# Reading an antibody interface on ribonuclease VapC

A phenylalanine on a helix of the bacterial ribonuclease VapC marks the site for this antibody Fv. Around it lie nonpolar side chains, a loop with accessible backbone, and basic residues on another helix. Every structure and binding effect described here is computed, so however reasonable it looks, none is a measurement.

Target sequence: MYLLDTDILIDIQRGHAPAIAWFASLPELPSVPGFVVMELIQDAQNKQKLRHTLKLVAPLTTIWPTEADLNRALSDFTAYHLSDSLGLLDALIGACAVGRGATLCTFNVKHYRVIPGLVMAQPYTR

Starting antibody: VH: EVQLVESGGGLVQPGGSLRLSCAASGFKFEQFSMNWVRQAPGKGLEWVSWINPDGSETYYADSVKGRFTISRDNAKNSLSLQMNSLRDEDTAVYYCARQISIGGYHLMMVWGQGTTVTVSS VL: DIQMTQSPSSVSASVGDRVTITCRASQGISNNLAWYQQKPGKAPKFLIYAANALLSGVPSRFSGSGSGTDFTLTISSLQPEDFATYYCLQDYSFPWTFGGGTKVEIK

Predicted structure:
């Protein structure tokens, strides 16, 4: 099961050819954390961009953390925020992936590498 | 490997009926919209019909409306085209194609090999 | 329905030539135009979406341009494997419609 980070969806939205080819070749649609969808909506500058974002994510399953996932995110954020600059959203997104046994597709490896049990992939060349 | 294989083509008389099938493998068929596209001998491509993932919405080219019915069986990974009241101009190679939508753009990137329908007296 | 007028219907060209194919919509379709390549006896192959967006694996000698009603596919230096028929498709509204095709032949 693939779970998409924000940077992957931005690459797809902007028409980055390797990202499009990878996404279009998938035998199964990936899922997206709800926090990633919200981050994309936050970055939409106008109604046209918002409509493009919503159309992009509409066929994808949106994943939300369980309470157990949220407690894990809190623990990881507590442990790694000061030492490794782990961000709030990165902790939440990482905890979603760990809790689902999913592979997180991301190029933001530096920030995620500290999250225990997180499996990551870079599915195309940037 | 993602594959689409059409079958059910053949020779049929005008006014006859034929049912085409498209067998899907190597992907989660129920997640994708599907298309039929045809090509008459020596002619260009013509989009024929479309069906959404759960089969609740369909669209048809004007040339086939009321005569053709697209359907899908997601349990069997099968797409179908029921063709009734066939005419000489329906003679073509029929392709099924898997669609993926990226924003508001619709990409038919995976195609079958086609199956030939000949309508002749 | 939106009609797609494609020209020329055929072009004879040599390897290395620049080939330009045009496609005109009967009404505005924004940039909702795709280009497909088809070789004899084969299923169509997808090249370009959104008028100008090439898929990975499509050679960079292919380019697309246009918006609204007028669109162009360009092959900057024709190669032996590019002899094929090319089709535009509008995906703006149902029913989707292909252009009539442009056959690119060896001169």
């Amino acid at each position: 099961m693939y779970l998409l980070d924000t940077d992957i969806l931005i690459d797809i939205q902007r028409g980055h050819a390797p990202a499009i080819a990878w996404f279009a070749s998938l035998p199964e649609l990936p899922s997206v954390p709800g926090f990633v969808v919200m981050e994309l909506i936050q970055d939409a500058q106008n109604k046209q961009k918002l409509r493009h974002t919503l159309k992009l994510v509409a066929p994808l399953t949106t994943i939300w953390p369980t309470e157990a996932d949220l407690n894990r995110a809190l623990s990881d954020f507590t442990a790694y925020h000061l030492s490794d600059s782990l961000g709030l959203l990165d902790a939440l997104i990482g905890a979603c992936a760990v809790g689902r046994g999913a592979t997180l597709c991301t190029f933001n490896v530096k920030h995620y590498r500290v999250i225990p049990g997180l499996v990551m992939a870079q599915p195309y060349t940037r | 490997e993602v594959q689409l294989v059409e079958s059910g083509g053949g020779l049929v008389q005008p006014g006859g009926s034929l049912r085409l099938s498209c067998a899907a493998s190597g992907f989660k068929f129920e997640q994708f919209s599907m298309n039929w596209v045809r090509q008459a001998p020596g002619k260009g491509l013509e989009w024929v019909s479309w069906i959404n993932p759960d089969g609740s919405e369909t669209y048809y080219a004007d040339s086939v409306k009321g005569r053709f019915t697209i359907s899908r069986d997601n349990a069997k990974n099968s797409l179908s085209l029921q063709m009734n009241s066939l005419r000489d101009e329906d003679t073509a190679v029929y392709y099924c194609a898997r669609q993926i939508s990226i924003g508001g753009y619709h990409l038919m990137m995976v195609w079958g090999q086609g199956t030939t329908v000949t309508v002749s007296s | 329905d939106i009609q797609m007028t494609q020209s020329p219907s055929s072009v004879s060209a040599s390897v290395g030539d620049r080939v330009t194919i045009t496609c005109r919509a009967s009404q505005g379709i924004s940039n909702n135009l795709a280009w497909y390549q088809q070789k004899p006896g084969k299923a169509p192959k997808f090249l370009i979406y959104a008028a100008n967006a090439l898929l990975s694996g499509v050679p960079s000698r292919f380019s697309g341009s246009g918006s609204g009603t007028d669109f162009t596919l360009t092959i900057s230096s024709l190669q032996p494997e590019d002899f094929a028929t090319y089709y535009c498709l509008q995906d703006y509204s149902f029913p989707w419609t292909f252009g009539g095709g442009t056959k690119v032949e060896i001169k």

Numbering is sequential along each chain. Antibody residues are marked heavy or light, and all others belong to the target.

At the start, heavy Ile100, Ile102 and Met109 in CDR-H3 cover the helical patch formed by the target's Ile20, Phe23 and Ala24. Light Tyr49 and Leu55 also meet target Ile20, while CDR-H1 follows the loop from Pro27 to Leu29. Each round edits the baseline, the best design so far.

## Round 1

With heavy I100M and light S56W together, predicted binding is weaker. Heavy Ile100 rests on Phe23 and Ala24, while light Ser56 in CDR-L2 grazes Ala17, Pro18 and Ala21. The variant cannot be placed reliably on the target, and neither edit can be blamed alone. Both are dropped.

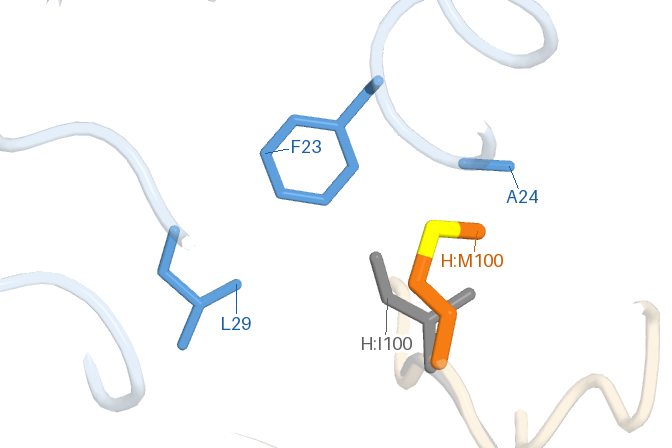
Heavy I100M beside Phe23, Ala24 and Leu29, with the old side chain gray, the new one orange and target residues blue. Throughout, dashed lines are the polar contacts of just the one model drawn; some don't hold up in repeat predictions, and the text doesn't count them.

## Round 2

The heavy I102Y variant is predicted to bind more weakly. The original isoleucine lies against Ile20 and Phe23. A bulky ring with a polar tip may suit that patch poorly, but the modelled complex is too uncertain to show why.

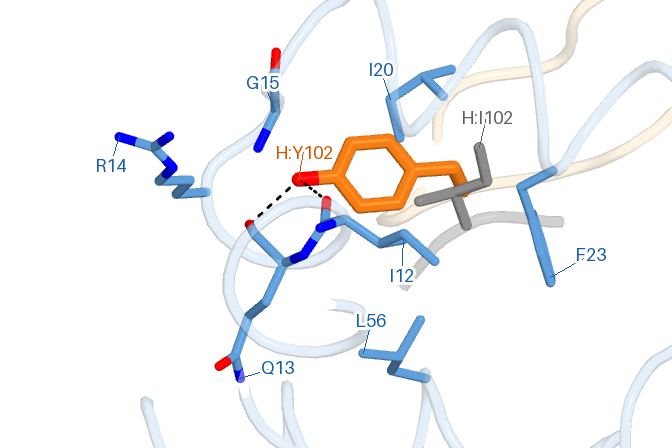
Heavy I102Y near Ile12, Ile20, Phe23 and Leu56.

## Round 3

Heavy I102F also weakens predicted binding, again without a dependable structure. Phenylalanine lacks tyrosine's hydroxyl, so that group alone is unlikely to be the problem beside Ile20 and Phe23. Isoleucine stays.

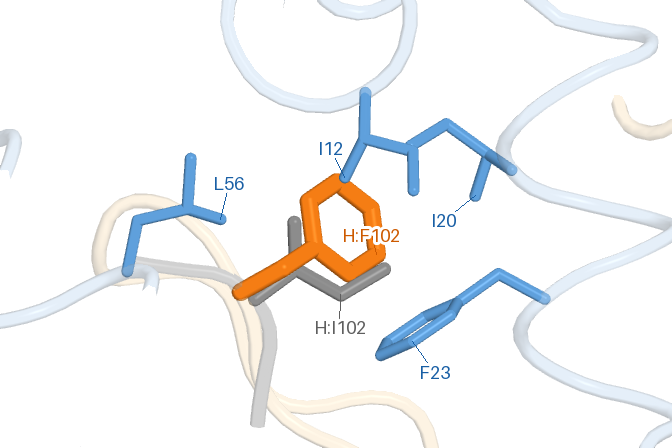
Heavy I102F among Ile12, Ile20, Phe23 and Leu56.

## Round 4

Heavy I100V makes predicted binding stronger and enters the baseline. Valine is one carbon smaller than isoleucine, yet still meets Phe23 and Ala24. The unchanged partners do not explain the gain, though the smaller branched side chain may fit more comfortably.

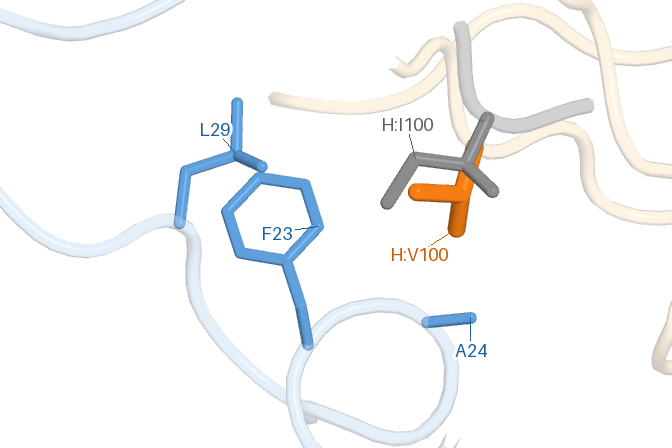
Heavy I100V beside Phe23, Ala24 and Leu29.

## Round 5

After heavy Q31S, predicted binding is far weaker. This CDR-H1 glutamine touches Glu28 and Leu29 and hydrogen-bonds to the Leu29 backbone. Serine is probably too short to do the same, although its placement is uncertain. The edit is discarded.

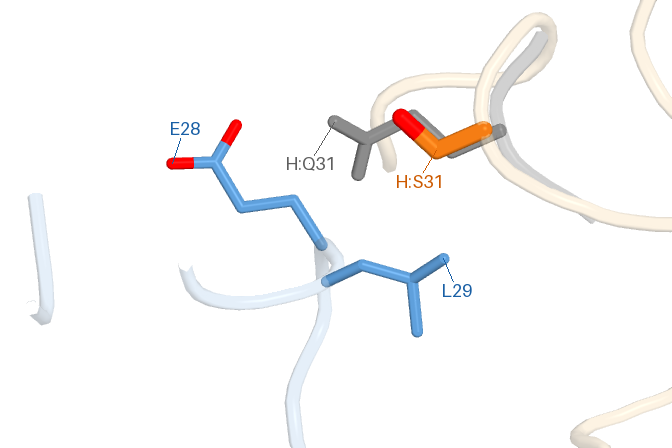
Heavy Q31S next to Glu28 and Leu29.

## Round 6

With heavy G104D, the antibody is predicted to bind far more tightly. Glycine at this CDR-H3 position only brushes Lys55. Aspartate lies against that lysine, forms a salt bridge with it and hydrogen-bonds to His52. The gain likely comes from offering a negative charge to a basic patch that was almost unused. This variant becomes the baseline.

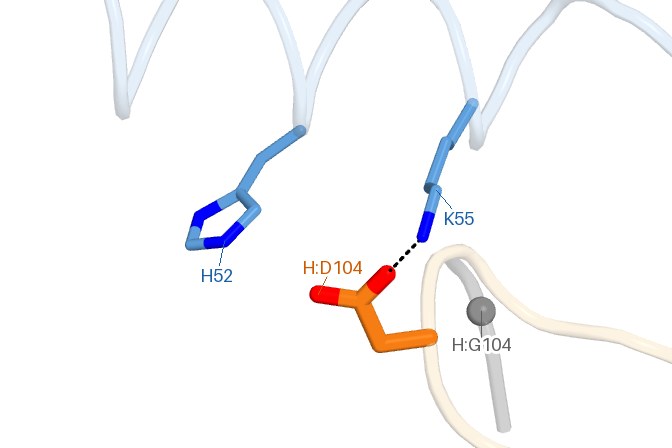
Heavy G104D with His52 and Lys55.

## Round 7

Pairing heavy D104E with heavy M109I gives weaker predicted binding. The longer glutamate keeps the Lys55 salt bridge but loses the close packing there and the bond to His52. Isoleucine only skims Ala24, which methionine covers. Either loss could matter, and neither edit is kept.

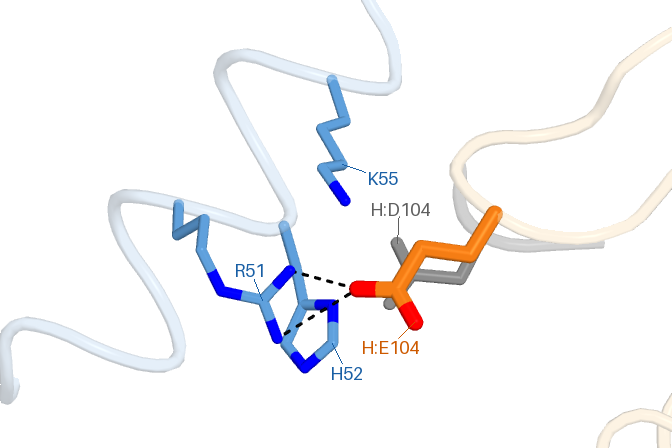
Heavy D104E near Arg51, His52 and Lys55.

## Round 8

Predicted binding is weaker with heavy I102M, so the baseline holds. Methionine still contacts Ile20 and Phe23, and heavy Gln31 even gains contact with Glu28, leaving the decline unexplained. Perhaps flexible methionine costs more to hold in place than branched isoleucine.

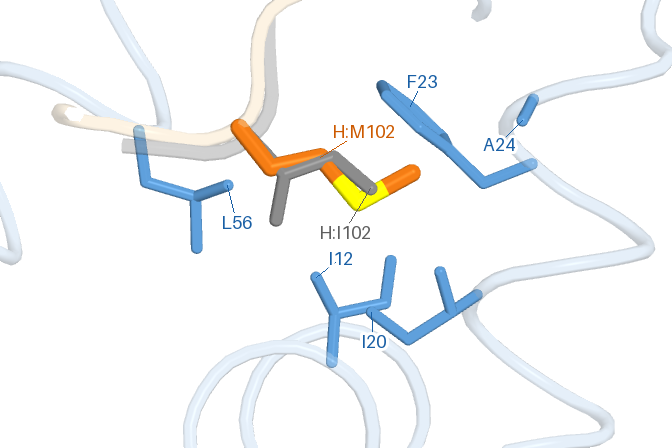
Heavy I102M amid Ile12, Ile20, Phe23, Ala24 and Leu56.

## Round 9

The heavy Q31R variant is predicted to bind far more weakly and is set aside. A positive charge might look attractive near Glu28, but no trustworthy arrangement emerges. Arginine presumably cannot reproduce glutamine's fit against Leu29 and its backbone.

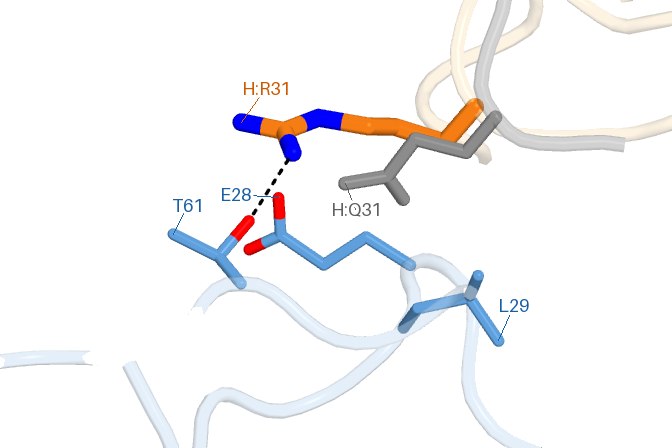
Heavy Q31R with Glu28, Leu29 and Thr61.

## Round 10

Together, heavy K28N and heavy Q31Y leave predicted binding far weaker. In the baseline, heavy Lys28 makes a backbone-to-backbone hydrogen bond with Pro27 and a salt bridge with Glu28. Asparagine removes that positive charge, while tyrosine replaces the amide that bonds to Leu29. The new geometry is unreliable and the effects cannot be separated, so both original residues remain.

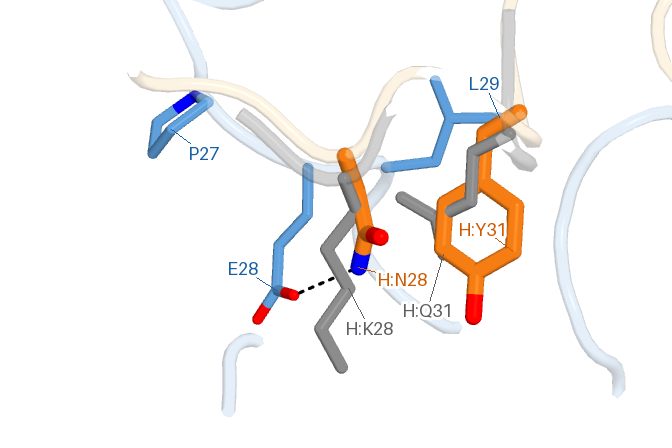
Heavy K28N and heavy Q31Y along Pro27, Glu28 and Leu29.

## Round 11

Light S56N leaves predicted binding about the same. Asparagine settles against Ala17 and Pro18, which serine only grazes, and heavy Gln31 picks up Glu28. Extra contact need not mean extra stability, and the edit is not carried forward.

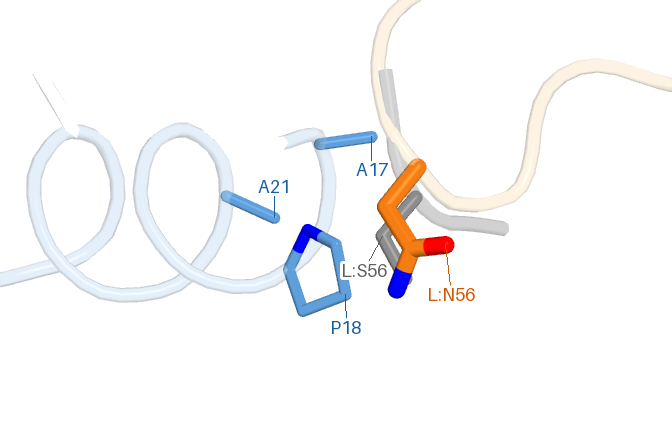
Light S56N beside Ala17, Pro18 and Ala21.

## Round 12

Heavy I102F, now on the baseline containing heavy Val100 and Asp104, again gives weaker predicted binding. The ring keeps Ile20 and reaches Ile12, but gives up Phe23. This suggests that isoleucine, which stays, better matches the shape of the helix surface.

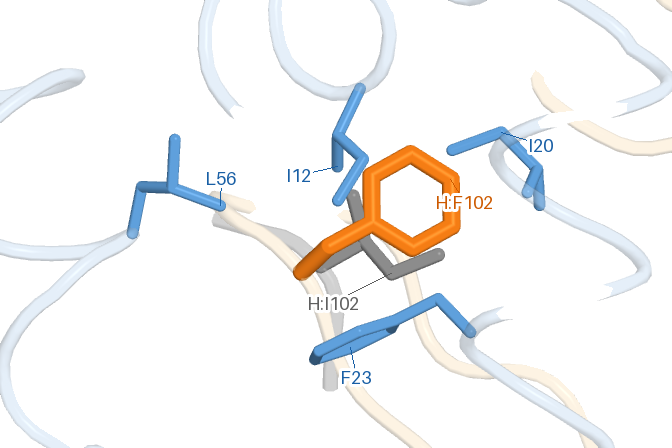
Heavy I102F with Ile12, Ile20, Phe23 and Leu56.

## Round 13

With heavy F32S, the design is predicted to bind more weakly. The CDR-H1 phenylalanine spans Pro27 and Leu29, whereas serine has no lasting target contact. Heavy Arg98 also loses its hydrogen bond to the Ala24 backbone, so the ring may support its neighbors as well. It is retained.

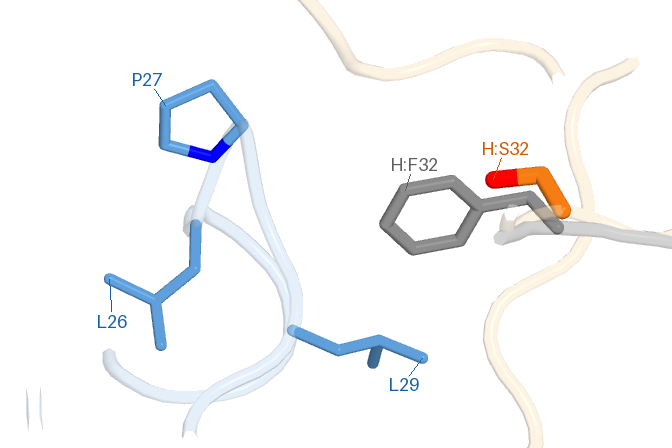
Heavy F32S near Leu26, Pro27 and Leu29.

## Round 14

Heavy Q31I makes predicted binding far weaker and is dropped. No reliable complex is available, but isoleucine's side chain cannot hydrogen-bond to Leu29. Taken with serine and arginine, it suggests that this position needs both glutamine's reach and its amide.

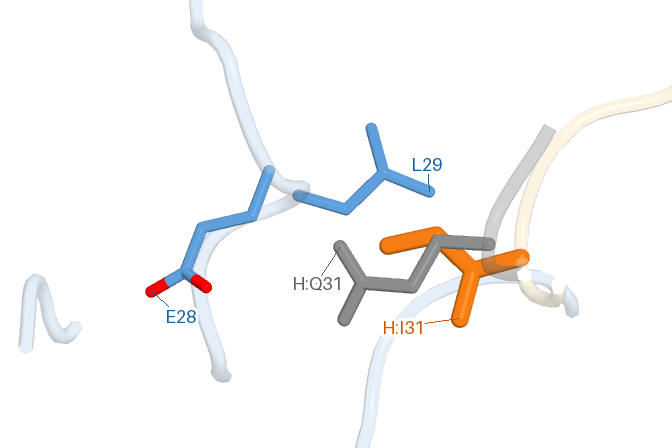
Heavy Q31I beside Glu28 and Leu29.

## Round 15

The heavy V100W variant is predicted to bind far more weakly. Tryptophan keeps Phe23 and Ala24 and adds Leu26, Glu28 and Leu29. However, Pro27 loses its packing with heavy Phe27 and heavy Phe32, and its backbone bond with heavy Lys28. The large ring appears to wedge CDR-H1 away from the target, and valine stays.

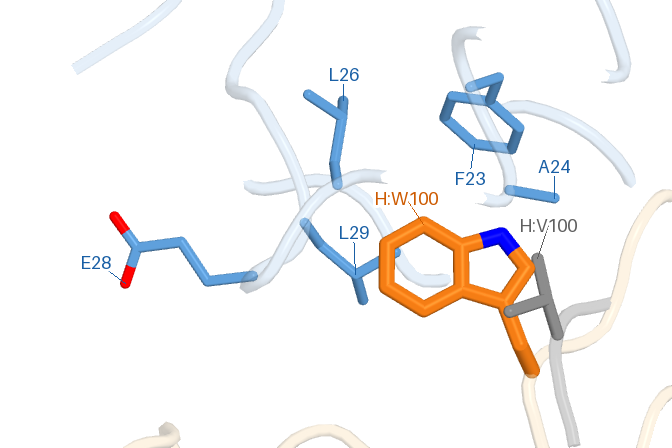
Heavy V100W among Phe23, Ala24, Leu26, Glu28 and Leu29.

## Round 16

Combining heavy G26T with heavy R98E gives far weaker predicted binding. Threonine, like glycine, hardly reaches Pro27. Heavy Arg98 in CDR-H3 hydrogen-bonds to the backbones of Ala24 and Leu26, whereas glutamate, unable to donate to carbonyl oxygens, makes no stable contact. The bridge from heavy Lys28 to Glu28 also disappears. Losing arginine is the likelier cause, though it is not tested alone. Neither edit is kept.

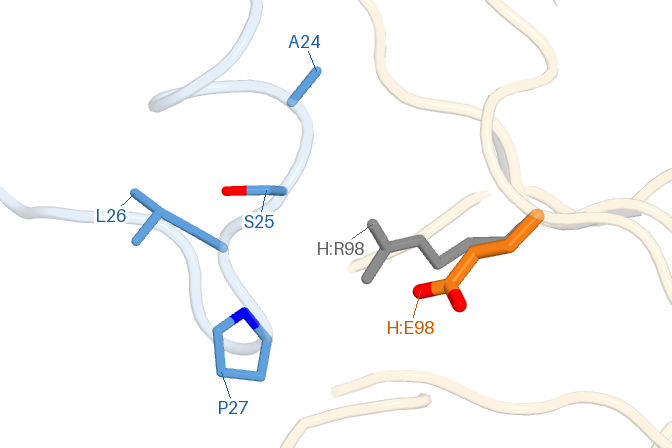
Heavy R98E alongside Ala24, Ser25, Leu26 and Pro27.

## Round 17

With light A53R and light L55M, predicted binding is stronger. In CDR-L2, arginine reaches Gly15 where alanine has no consistent partner, and methionine rests on Ile20 where the baseline's leucine meets Ala21. Longer side chains may cover this edge better, but neither earns the credit alone. Both are kept.

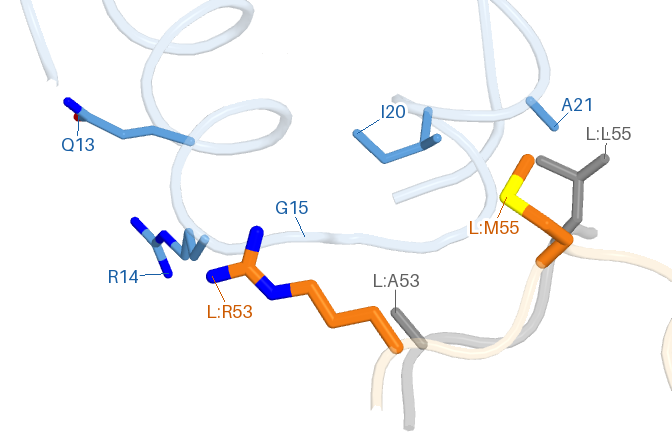
Light A53R and light L55M near Gly15, Ile20 and Ala21.

## The resulting design

The best design carries heavy I100V, heavy G104D, light A53R and light L55M. It is predicted to bind far more tightly than the start, with a confidently modelled interface in which heavy Asp104 forms salt bridges with both Arg51 and Lys55.

Final sequence: VH: EVQLVESGGGLVQPGGSLRLSCAASGFKFEQFSMNWVRQAPGKGLEWVSWINPDGSETYYADSVKGRFTISRDNAKNSLSLQMNSLRDEDTAVYYCARQVSIGDYHLMMVWGQGTTVTVSS VL: DIQMTQSPSSVSASVGDRVTITCRASQGISNNLAWYQQKPGKAPKFLIYAANRLMSGVPSRFSGSGSGTDFTLTISSLQPEDFATYYCLQDYSFPWTFGGGTKVEIK

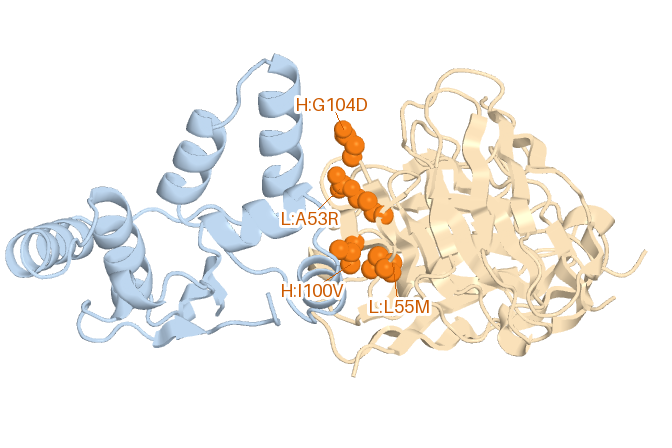
The whole final complex, with the target pale blue, the antibody pale orange and side chains that differ from the start as orange spheres.

## What VapC wants from a binder

Over Ile20, Phe23 and Ala24, the predictions favor compact, branched nonpolar side chains: valine at heavy 100 and isoleucine at heavy 102, with heavy Met109 alongside. Facing Arg51, His52 and Lys55, they favor aspartate at heavy 104.

Along Ala24 to Leu29, they favor hydrogen bonds to the target backbone from heavy Gln31 and probably heavy Arg98. Heavy Phe32 supplies aromatic packing, and heavy Lys28 pairs with Glu28. Near Gly15 and Ile20, light Arg53 and light Met55 are favored as a pair.

The predictions argue against aromatic bulk at heavy 100 or 102, methionine at heavy 102, replacing heavy Gln31, stripping the ring from heavy 32, and probably an acid at heavy 98. An added contact is worth little if it displaces those already holding the target's loop.